# Editing a nanobody against pyruvate synthase subunit PorB

The surface that this nanobody covers on PorB, a subunit of bacterial pyruvate synthase, comprises one face of a helix, the loop before it, a neighbouring strand and a short helical segment bearing a tryptophan. Much of it is aromatic or aliphatic, with polar and charged groups scattered through it.

Target sequence: MIAAHDVPYVAQTTFVQNFKDLHIKSEKAIYTPGAAFLNIMAPCPRGWRYATPDIMEICKLGVETCYWPLFEVAEGKWILNYEPKKKLPIEEFLRPQGRFKHMFKKENEYLIEEFQKEVDRRWEELLFKCSR

Starting nanobody: QVQLQESGGGLVQAGGSLRLSCAASGSSFDFFLMGWYRQAPGKEREFVATIFFFGITFYADSVKGRFTISRDNAKNTVYLQMNSLKPEDTAVYYCAVLGIGPGGFGRLRTYWGQGTQVTVSS

Here is the predicted structure of the unmutated complex.
């Protein structure tokens, strides 16, 4: 993520809220004079070329697990756009995706726990930035 | 570099119709979002309609039900069918496209057309 200090608009988004979040942030990026940066999660390399119900659910799980939170930074101010009522465990985001299948083998179960810790650390850091 | 060629503007009576086209050519970027914006004299440029490459559309409230946006991904062309035109639709209409690097990450590349005048007489 590009630091917010020198960029007038930065946002993180994915294919949620029937694409409304992406559209709102795309509009802000288009209208921002100077530099703008939009960080968009697509669960597979070609997923942004087409959106299917499977892709949409994975994007939703990315948000609901706080793996890919929705936020923006405008004029140095961090704004959280959505906070889940119940933070889902990261397994729910990982399990439907074939690229993470190896993490569910018994010898690799510790990787899921390490992944959860990193997600939690980044989530708490974001909440702190948005409280200031 | 991406080039945008707009066409289809002109003078029309209130209640009439126009169809705008914008063809994107040049670099082989994927055009994630294509859309139309308009600017009346002395006013800020405002959103009219956008369409994602997967077909999801958004409209300004002032044009919803009267305007229809569509795109032909094979031709990298976006269209705006404008029906039931009103004098307040008079503006220069700009095509805009947003290209994003592979995988959905990276810097935004916004491209604007030169604009095409739409004039709706009462």
């Amino acid at each position: 993520m590009i630091a917010a200090h020198d960029v007038p608009y930065v946002a993180q988004t994915t294919f949620v809220q029937n694409f409304k979040d992406l559209h709102i942030k795309s509009e802000k990026a288009i209208y921002t004079p100077g530099a703008a940066f939009l960080n968009i999660m697509a669960p597979c390399p070609r997923g942004w070329r087409y959106a299917t119900p499977d892709i949409m659910e994975i994007c939703k799980l990315g948000v609901e697990t706080c793996y890919w939170p929705l936020f923006e930074v405008a004029e140095g101010k961090w704004i959280l756009n959505y906070e889940p009522k119940k933070k889902l465990p990261i397994e729910e985001f990982l399990r439907p995706q074939g690229r993470f299948k190896h993490m569910f083998k018994k010898e690799n179960e510790y990787l899921i726990e390490e992944f959860q810790k990193e997600v939690d650390r980044r989530w708490e850091e974001l909440l702190f930035k948005c409280s200031r | 570099q991406v080039q945008l060629q707009e066409s289809g503007g002109g003078l029309v009576q209130a209640g009439g119709s126009l169809r705008l086209s914008c063809a994107a050519s040049g670099s082989s970027f994927d055009f994630f979002l294509m859309g139309w914006y308009r600017q009346a004299p002395g006013k800020e440029r405002e959103f009219v309609a956008t369409i994602f490459f997967f077909g999801i559309t958004f409209y300004a409230d002032s044009v919803k039900g009267r305007f229809t946006i569509s795109r032909d991904n094979a031709k990298n062309t976006v269209y705006l069918q404008m029906n039931s035109l009103k004098p307040e639709d008079t503006a220069v209409y700009y095509c805009a496209v947003l290209g994003i690097g592979p995988g959905g990450f990276g810097r935004l590349r916004t491209y604007w057309g030169q604009g095409t005048q739409v004039t709706v007489s009462s």

All structures and binding effects described here are computed predictions, not experimental results. Numbering is sequential along each chain and follows no antibody scheme. Target residues are labelled as such, and all others belong to the binder.

The nanobody has three binding loops, CDR1 to CDR3. At the start, CDR1 meets target Trp48, the phenylalanine-rich CDR2 spreads over target Phe19, Leu22 and His23, and CDR3 reaches the strand and the helix's far end. Framework residues also lie against the helix. Each trial is made from and compared with the reference, the best design so far.

Trial 1. Phe32→Pro in CDR1 and Leu98→Thr in CDR3 come out far behind in the prediction. In the reference, Phe32 sits among target Phe15, Leu22 and Trp48, while Leu98 rests against target Ser26. Proline removes the aromatic ring and constrains the backbone, and threonine is shorter and more polar than leucine. Either could loosen the packing, but the variant cannot be placed reliably on the target, so its contacts are unknown.

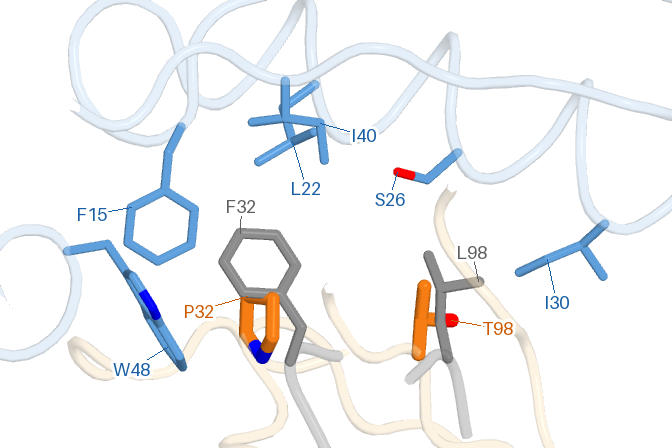
Phe32→Pro and Leu98→Thr, with old side chains in gray, new ones in orange and target residues, including Phe15, Leu22, Ser26 and Trp48, in blue. These views use one predicted model apiece and draw its polar contacts as dashes; a bond that most other predictions lack is treated as absent in the text.

Trial 2. With Phe52→Thr in CDR2 and Arg107→Lys in CDR3, predicted affinity falls steeply. Phe52 covers target Leu22 and His23 on the helix, and Arg107 lies against target Phe37 on the strand. No dependable arrangement emerges for the variant. Since lysine keeps a long, positive side chain, the lost ring is the likelier cause, although the edits are not separated.

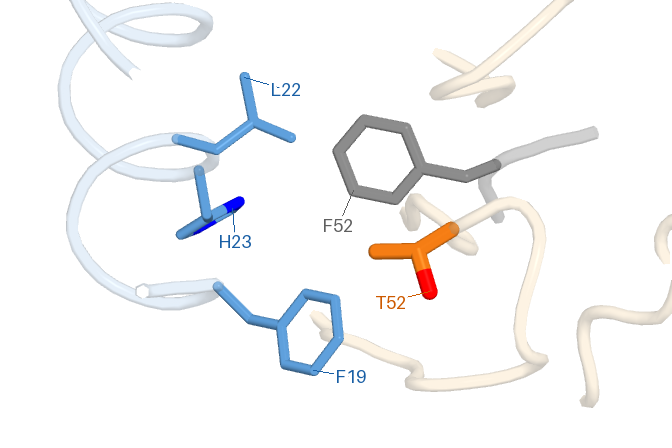
Phe52→Thr beside target Phe19, Leu22 and His23.

Trial 3. The pair Phe32→Tyr and Ile100→Gln is predicted to be tolerated, finishing about level with the reference, which stays. Tyr32 keeps target Trp48 but leaves target Phe15 and Leu22, and Phe54 picks up target Phe15. In CDR3, Ile100 only grazes target Trp48, and Gln100 has no steady partner. Asp30 loses its contacts, including a salt bridge to target Arg49, and Thr50 loses its hydrogen bond to target His23. These links appear to be dispensable or compensated.

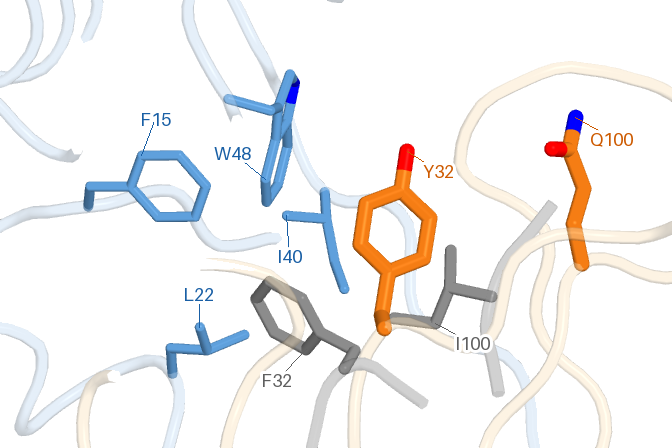
Phe32→Tyr and Ile100→Gln with target Phe15, Leu22, Ile40 and Trp48.

Trial 4. A variant carrying Phe54→Tyr in CDR2 and Gly103→Phe in CDR3 underperforms in silico. Phe54 touches target Phe19 and Ala51, a nonpolar setting that may not suit a hydroxyl. Gly103 has no lasting contact, but glycine permits backbone turns that a bulky residue can hinder. With the variant's position unresolved, both explanations stay open.

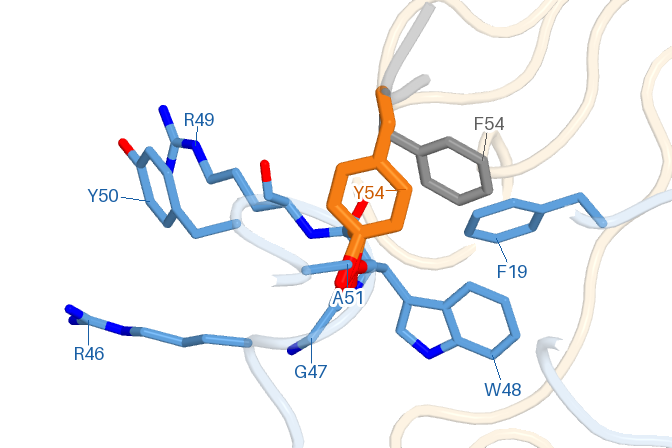
Phe54→Tyr near target Phe19, Trp48 and Ala51.

Trial 5. Together, Phe54→Ile and Leu98→Gln are predicted to be severely damaging. Isoleucine remains hydrophobic but lacks the flat face that Phe54 offers target Phe19. Glutamine puts an amide where leucine meets target Ser26, and burying an amide is costly unless it finds hydrogen-bond partners. These are inferences from the reference, as the new complex is too uncertain to read.

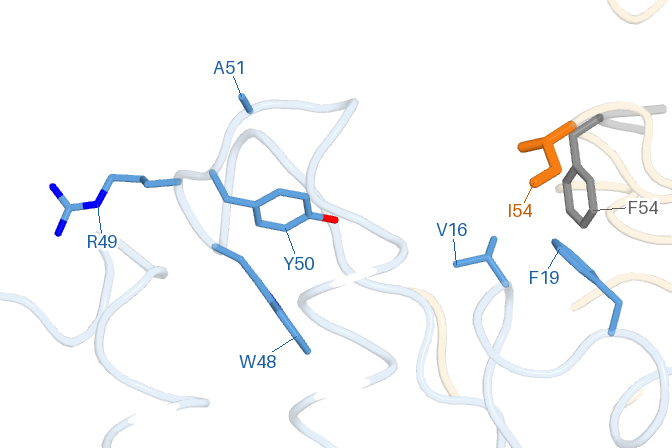
Phe54→Ile with target Val16, Phe19, Trp48 and Ala51.

Trial 6. Phe58→Tyr in CDR2 and Gly104→Met in CDR3 come out behind in the prediction. Phe58 lies across target Phe19, Lys20 and His23, where the helix begins, and Gly104 just brushes target Trp48. The hydroxyl may fit poorly there, or methionine may crowd CDR3. There is no trustworthy structure to decide between them.

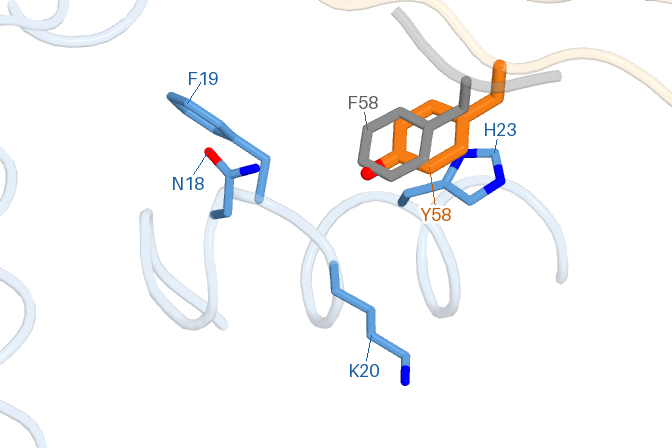
Phe58→Tyr beside target Phe19, Lys20 and His23.

Trial 7. After Asp30→Gln and Leu33→Gly, both in CDR1, predicted affinity falls sharply. Asp30 leans on target Trp48 and pairs with target Arg49, a charge interaction that glutamine cannot reproduce. Yet trial 3 loses that bridge at no net cost, which casts suspicion on the glycine. Leu33 hardly reaches target Ser26 and Ile30, but it may brace the binder's own loops. The variant finds no settled placement that could confirm this.

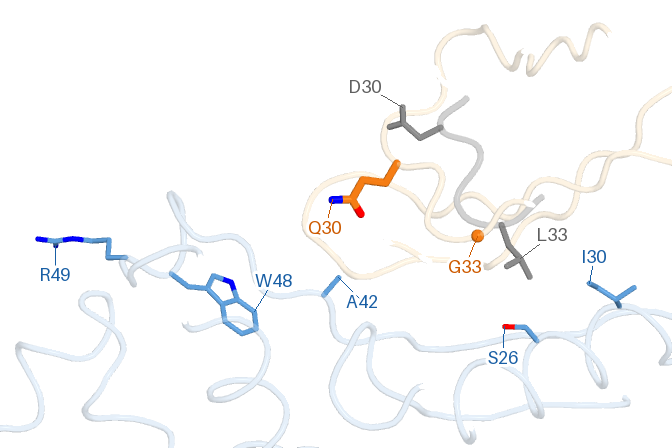
Asp30→Gln and Leu33→Gly with target Ser26, Ile30, Trp48 and Arg49.

Trial 8. Combining Phe52→Trp with Phe105→Asp in CDR3 gives a design that underperforms heavily in silico. Tryptophan may be too large for the space over target Leu22 and His23. Aspartate replaces a ring resting on target Ile40 with a charge that prefers water. Either mismatch could explain why no convincing complex is predicted.

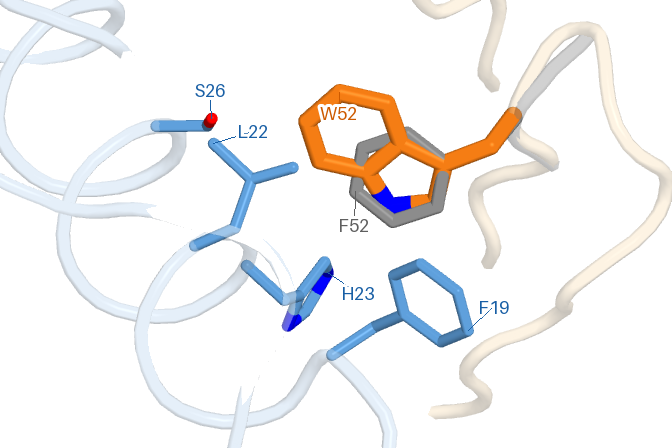
Phe52→Trp near target Leu22, His23 and Ser26, with the variant laid onto the reference's pose.

Trial 9. Leu33→Tyr with Phe58→Ser is predicted to be damaging. Serine is too small to span target Phe19, Lys20 and His23 as Phe58 does, and tyrosine adds bulk where Leu33 only skims the helix. A gap in one place and crowding in another are both plausible, though the variant's contacts cannot be established.

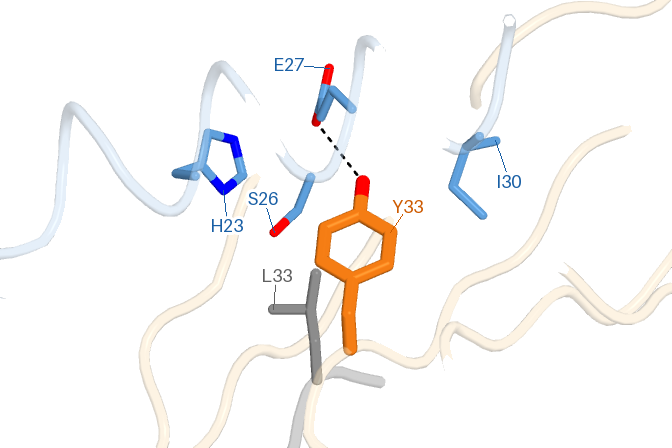
Leu33→Tyr with target His23, Ser26, Glu27 and Ile30.

Trial 10. When Phe58→Tyr is paired with Arg107→Lys, predicted affinity falls. Both edits look conservative, yet the binder no longer docks with any certainty. The hydroxyl may disturb the fit near target Lys20 and His23, or lysine may cover target Phe37 less well than arginine with its flat end group. Each edit also occurs in an earlier losing pair, but neither has been tested alone.

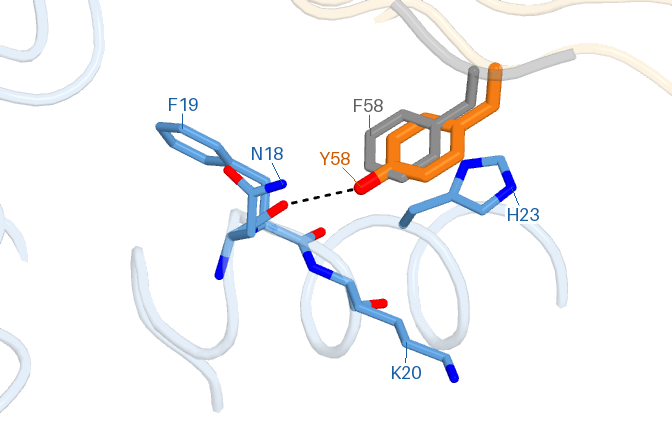
Phe58→Tyr among target Asn18, Phe19, Lys20 and His23.

Trial 11. The adjacent CDR2 edits Phe52→Leu and Phe53→Met underperform in silico. In the reference, Phe52 covers target Leu22 and His23, and Phe53 meets target Trp48 and Arg49. Both replacements are hydrophobic, which suggests that ring shape or size matters at one position at least. Where the new side chains lie remains unclear.

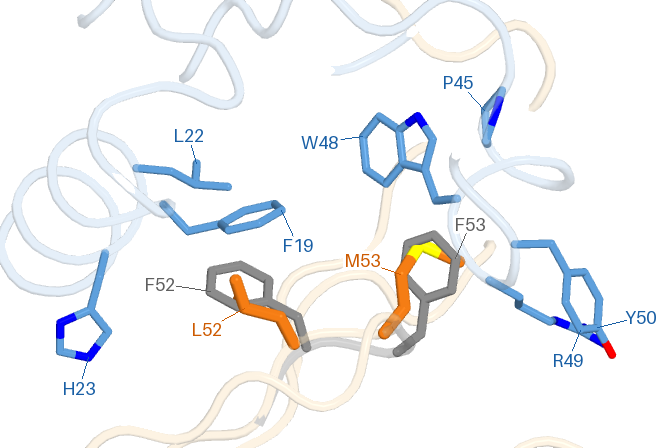
Phe52→Leu and Phe53→Met with target Leu22, His23, Trp48 and Arg49.

Trial 12. Asp30→Asn and Leu98→Asn leave the design far behind in the prediction. The first removes the charge facing target Arg49, and the second puts a short amide in place of the leucine against target Ser26. No reliable complex results. Threonine, glutamine and asparagine at position 98 have now all accompanied large losses, suggesting a need for nonpolar bulk there, although each comes with another edit.

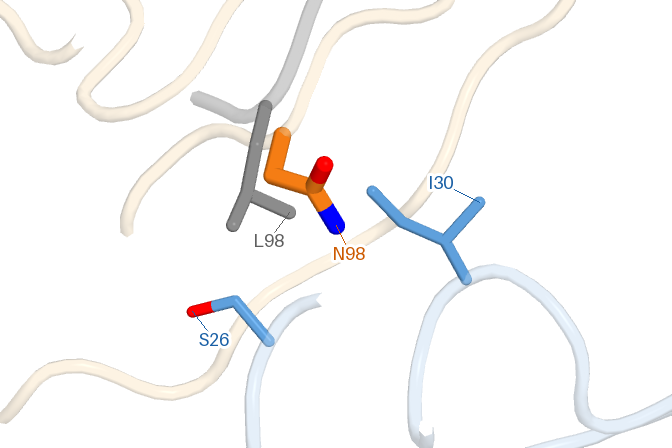
Leu98→Asn beside target Ser26 and Ile30.

Trial 13. Ile56→Asn in CDR2 and Thr110→Ile in CDR3 are predicted to be highly damaging as a pair. Ile56 helps Phe54 and Phe58 surround target Phe19, a role for which polar asparagine is probably ill suited. Thr110 touches target Ile30, and isoleucine adds bulk there while removing a hydroxyl. The variant's geometry is too doubtful to show which matters more.

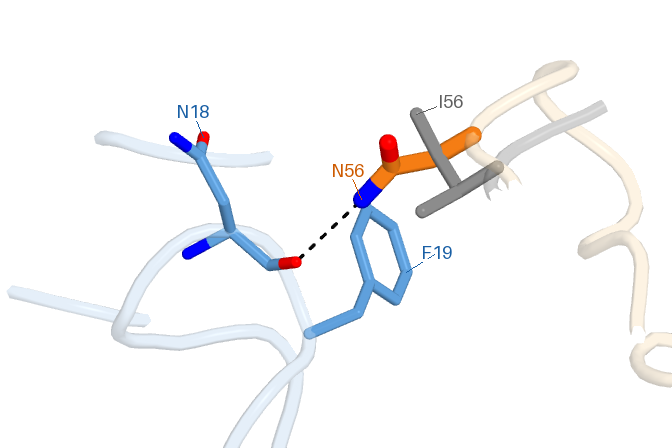
Ile56→Asn next to target Asn18 and Phe19.

Trial 14. Pro102→Arg and Thr110→Ser, both in CDR3, come out far ahead in the prediction. Ser110 stays against target Ile30 and adds a hydrogen bond to its backbone. Carbonyls at a helix's end often lack partners, and shedding threonine's methyl may let the hydroxyl reach one. Phe52 gains target Ser26, Leu98 gains target Ala29 and Arg109 gains target Ala35, while Asp30 loses its contacts and Phe53 leaves target Arg49. Position 102 has no steady contact before or after, but removing proline could relax the loop, so the credit may be shared. Both edits enter the new reference.

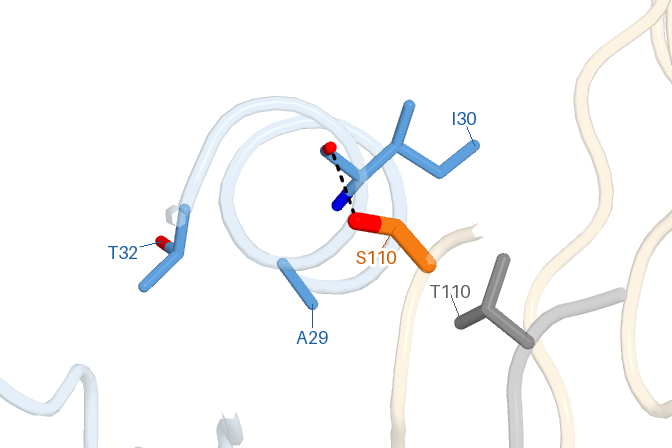
Thr110→Ser with target Ala29, Ile30 and Thr32.

Trial 15. With Phe53→Gly and Ser110→Pro, predicted affinity is essentially unchanged, and neither edit is kept. Glycine gives up the contact with target Trp48. Proline still sits against target Ile30 but cannot donate serine's hydrogen bond. Framework Trp112 now bonds to that residue's backbone, and Phe54 reaches target Leu22, so neighbours may be making up the losses.

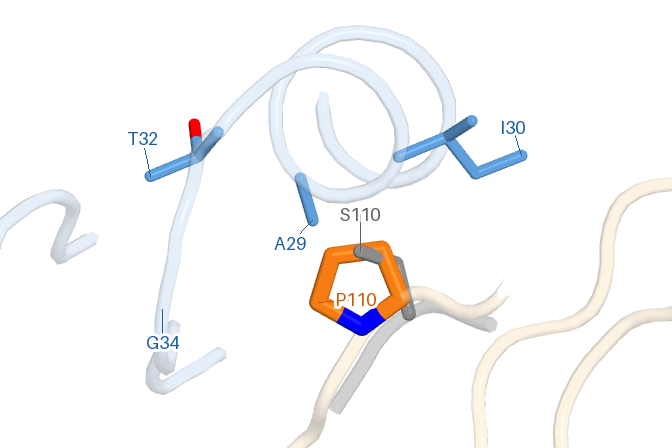
Ser110→Pro near target Ala29, Ile30, Thr32 and Gly34.

Trial 16. The variant with Phe52→Leu and Phe105→Tyr underperforms the reference in silico. Whereas Phe52 spans target Leu22, His23 and Ser26, leucine merely grazes target Leu22. Framework Phe47 also loses target Glu27, though Leu33 gains target Ile30. Position 105 only brushes target Phe37 with either ring, so reduced coverage of the helix is the more probable cause.

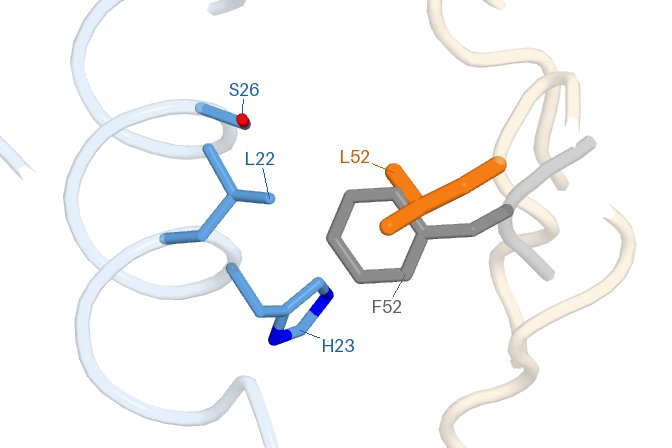
Phe52→Leu beside target Leu22, His23 and Ser26.

Trial 17. Gly99→Ala and Arg107→Leu in CDR3 are together predicted to be advantageous. In the current reference, Arg107 makes only glancing contact with target Ala36 and Phe37. Leucine settles against target Phe37, a natural nonpolar match, and Ser110 gains a hydrogen bond to the backbone of target Thr32. Position 99 has no steady contact in either form, although alanine might stiffen the loop. Both edits are carried forward into the reference.

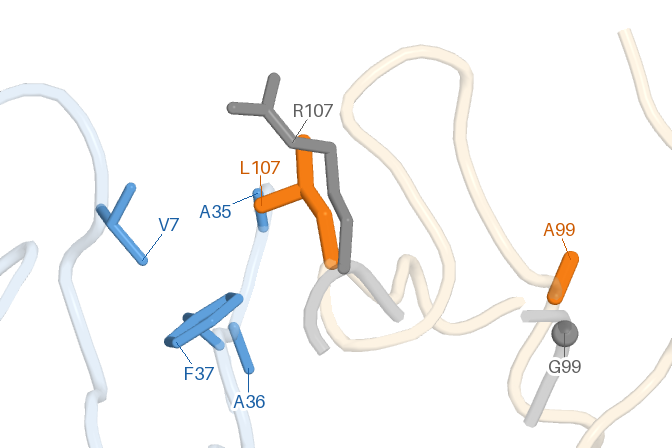
Arg107→Leu and Gly99→Ala with target Val7, Ala35, Ala36 and Phe37.

Trial 18. Ile100→Val and Phe105→Ser come out about even in the prediction, so the reference stands. Neither residue at position 100 holds a contact. Phe105 by now rests on target Trp48, whereas serine only skims target Phe37, and Ser110 loses its bond to target Thr32. The contacts do not explain why these losses cost so little.

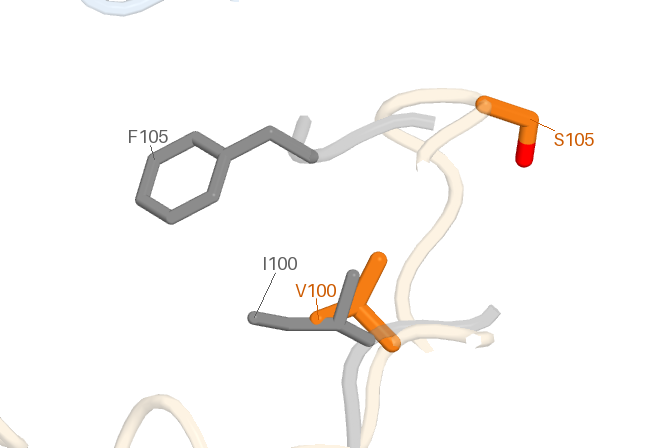
Phe105→Ser and Ile100→Val, with the old binder laid onto the new pose and no target residue near enough to draw.

The best design overall comes from trial 17 and carries Gly99→Ala, Pro102→Arg, Arg107→Leu and Thr110→Ser, all in CDR3. It comes out far ahead of the start in the prediction, with a confidently modelled interface.

Final nanobody: QVQLQESGGGLVQAGGSLRLSCAASGSSFDFFLMGWYRQAPGKEREFVATIFFFGITFYADSVKGRFTISRDNAKNTVYLQMNSLKPEDTAVYYCAVLAIGRGGFGLLRSYWGQGTQVTVSS

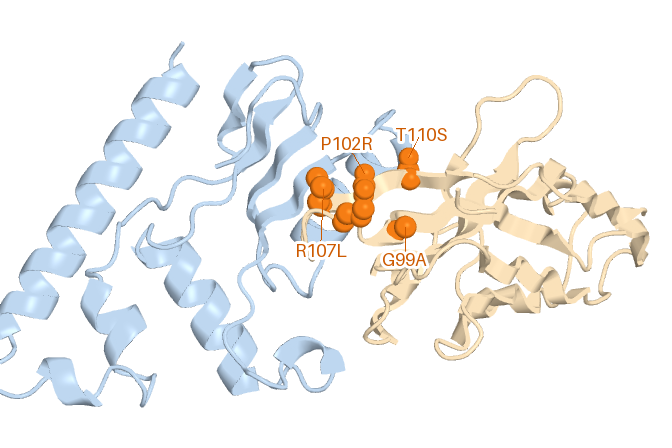
The whole final complex, with the target in pale blue, the binder in pale orange and side chains that differ from the start as orange spheres.

For this target, the predictions favor broad aromatic and aliphatic cover over the helix and the loop before it. Phe52 spans target Leu22, His23 and Ser26, while Phe54, Ile56 and Phe58 surround target Phe19. Leu98 lies against target Ser26, Ala29 and Ile30. Unedited residues complete this face: Tyr37 and Thr50 hydrogen-bond to target Glu27 and His23 respectively, and Phe47 and Trp112 add packing.

At the helix's far end and along the strand, the predictions favor a close-fitting CDR3. That means leucine at 107 against target Phe37, backbone hydrogen bonds from Gly106 and Leu108 to target Leu38 and Ala36, and a compact residue at 110 against target Ile30. Serine there bonds to the target backbone, and proline is tolerated in a variant where Trp112 supplies such a bond. There is more freedom around target Trp48: variants with tyrosine at 32, glycine at 53 or serine at 105 hold level, and the final design does without the salt bridge to target Arg49.

The changes to avoid, according to the predictions, are replacing the phenylalanines at 52, 54 or 58, putting polar side chains at 56 or 98, swapping Leu33 for glycine or tyrosine, and adding bulk at Gly103 or Gly104. Because every edit is tested with a partner, these preferences are inferences, best supported at positions 52 and 98, where several different replacements point the same way.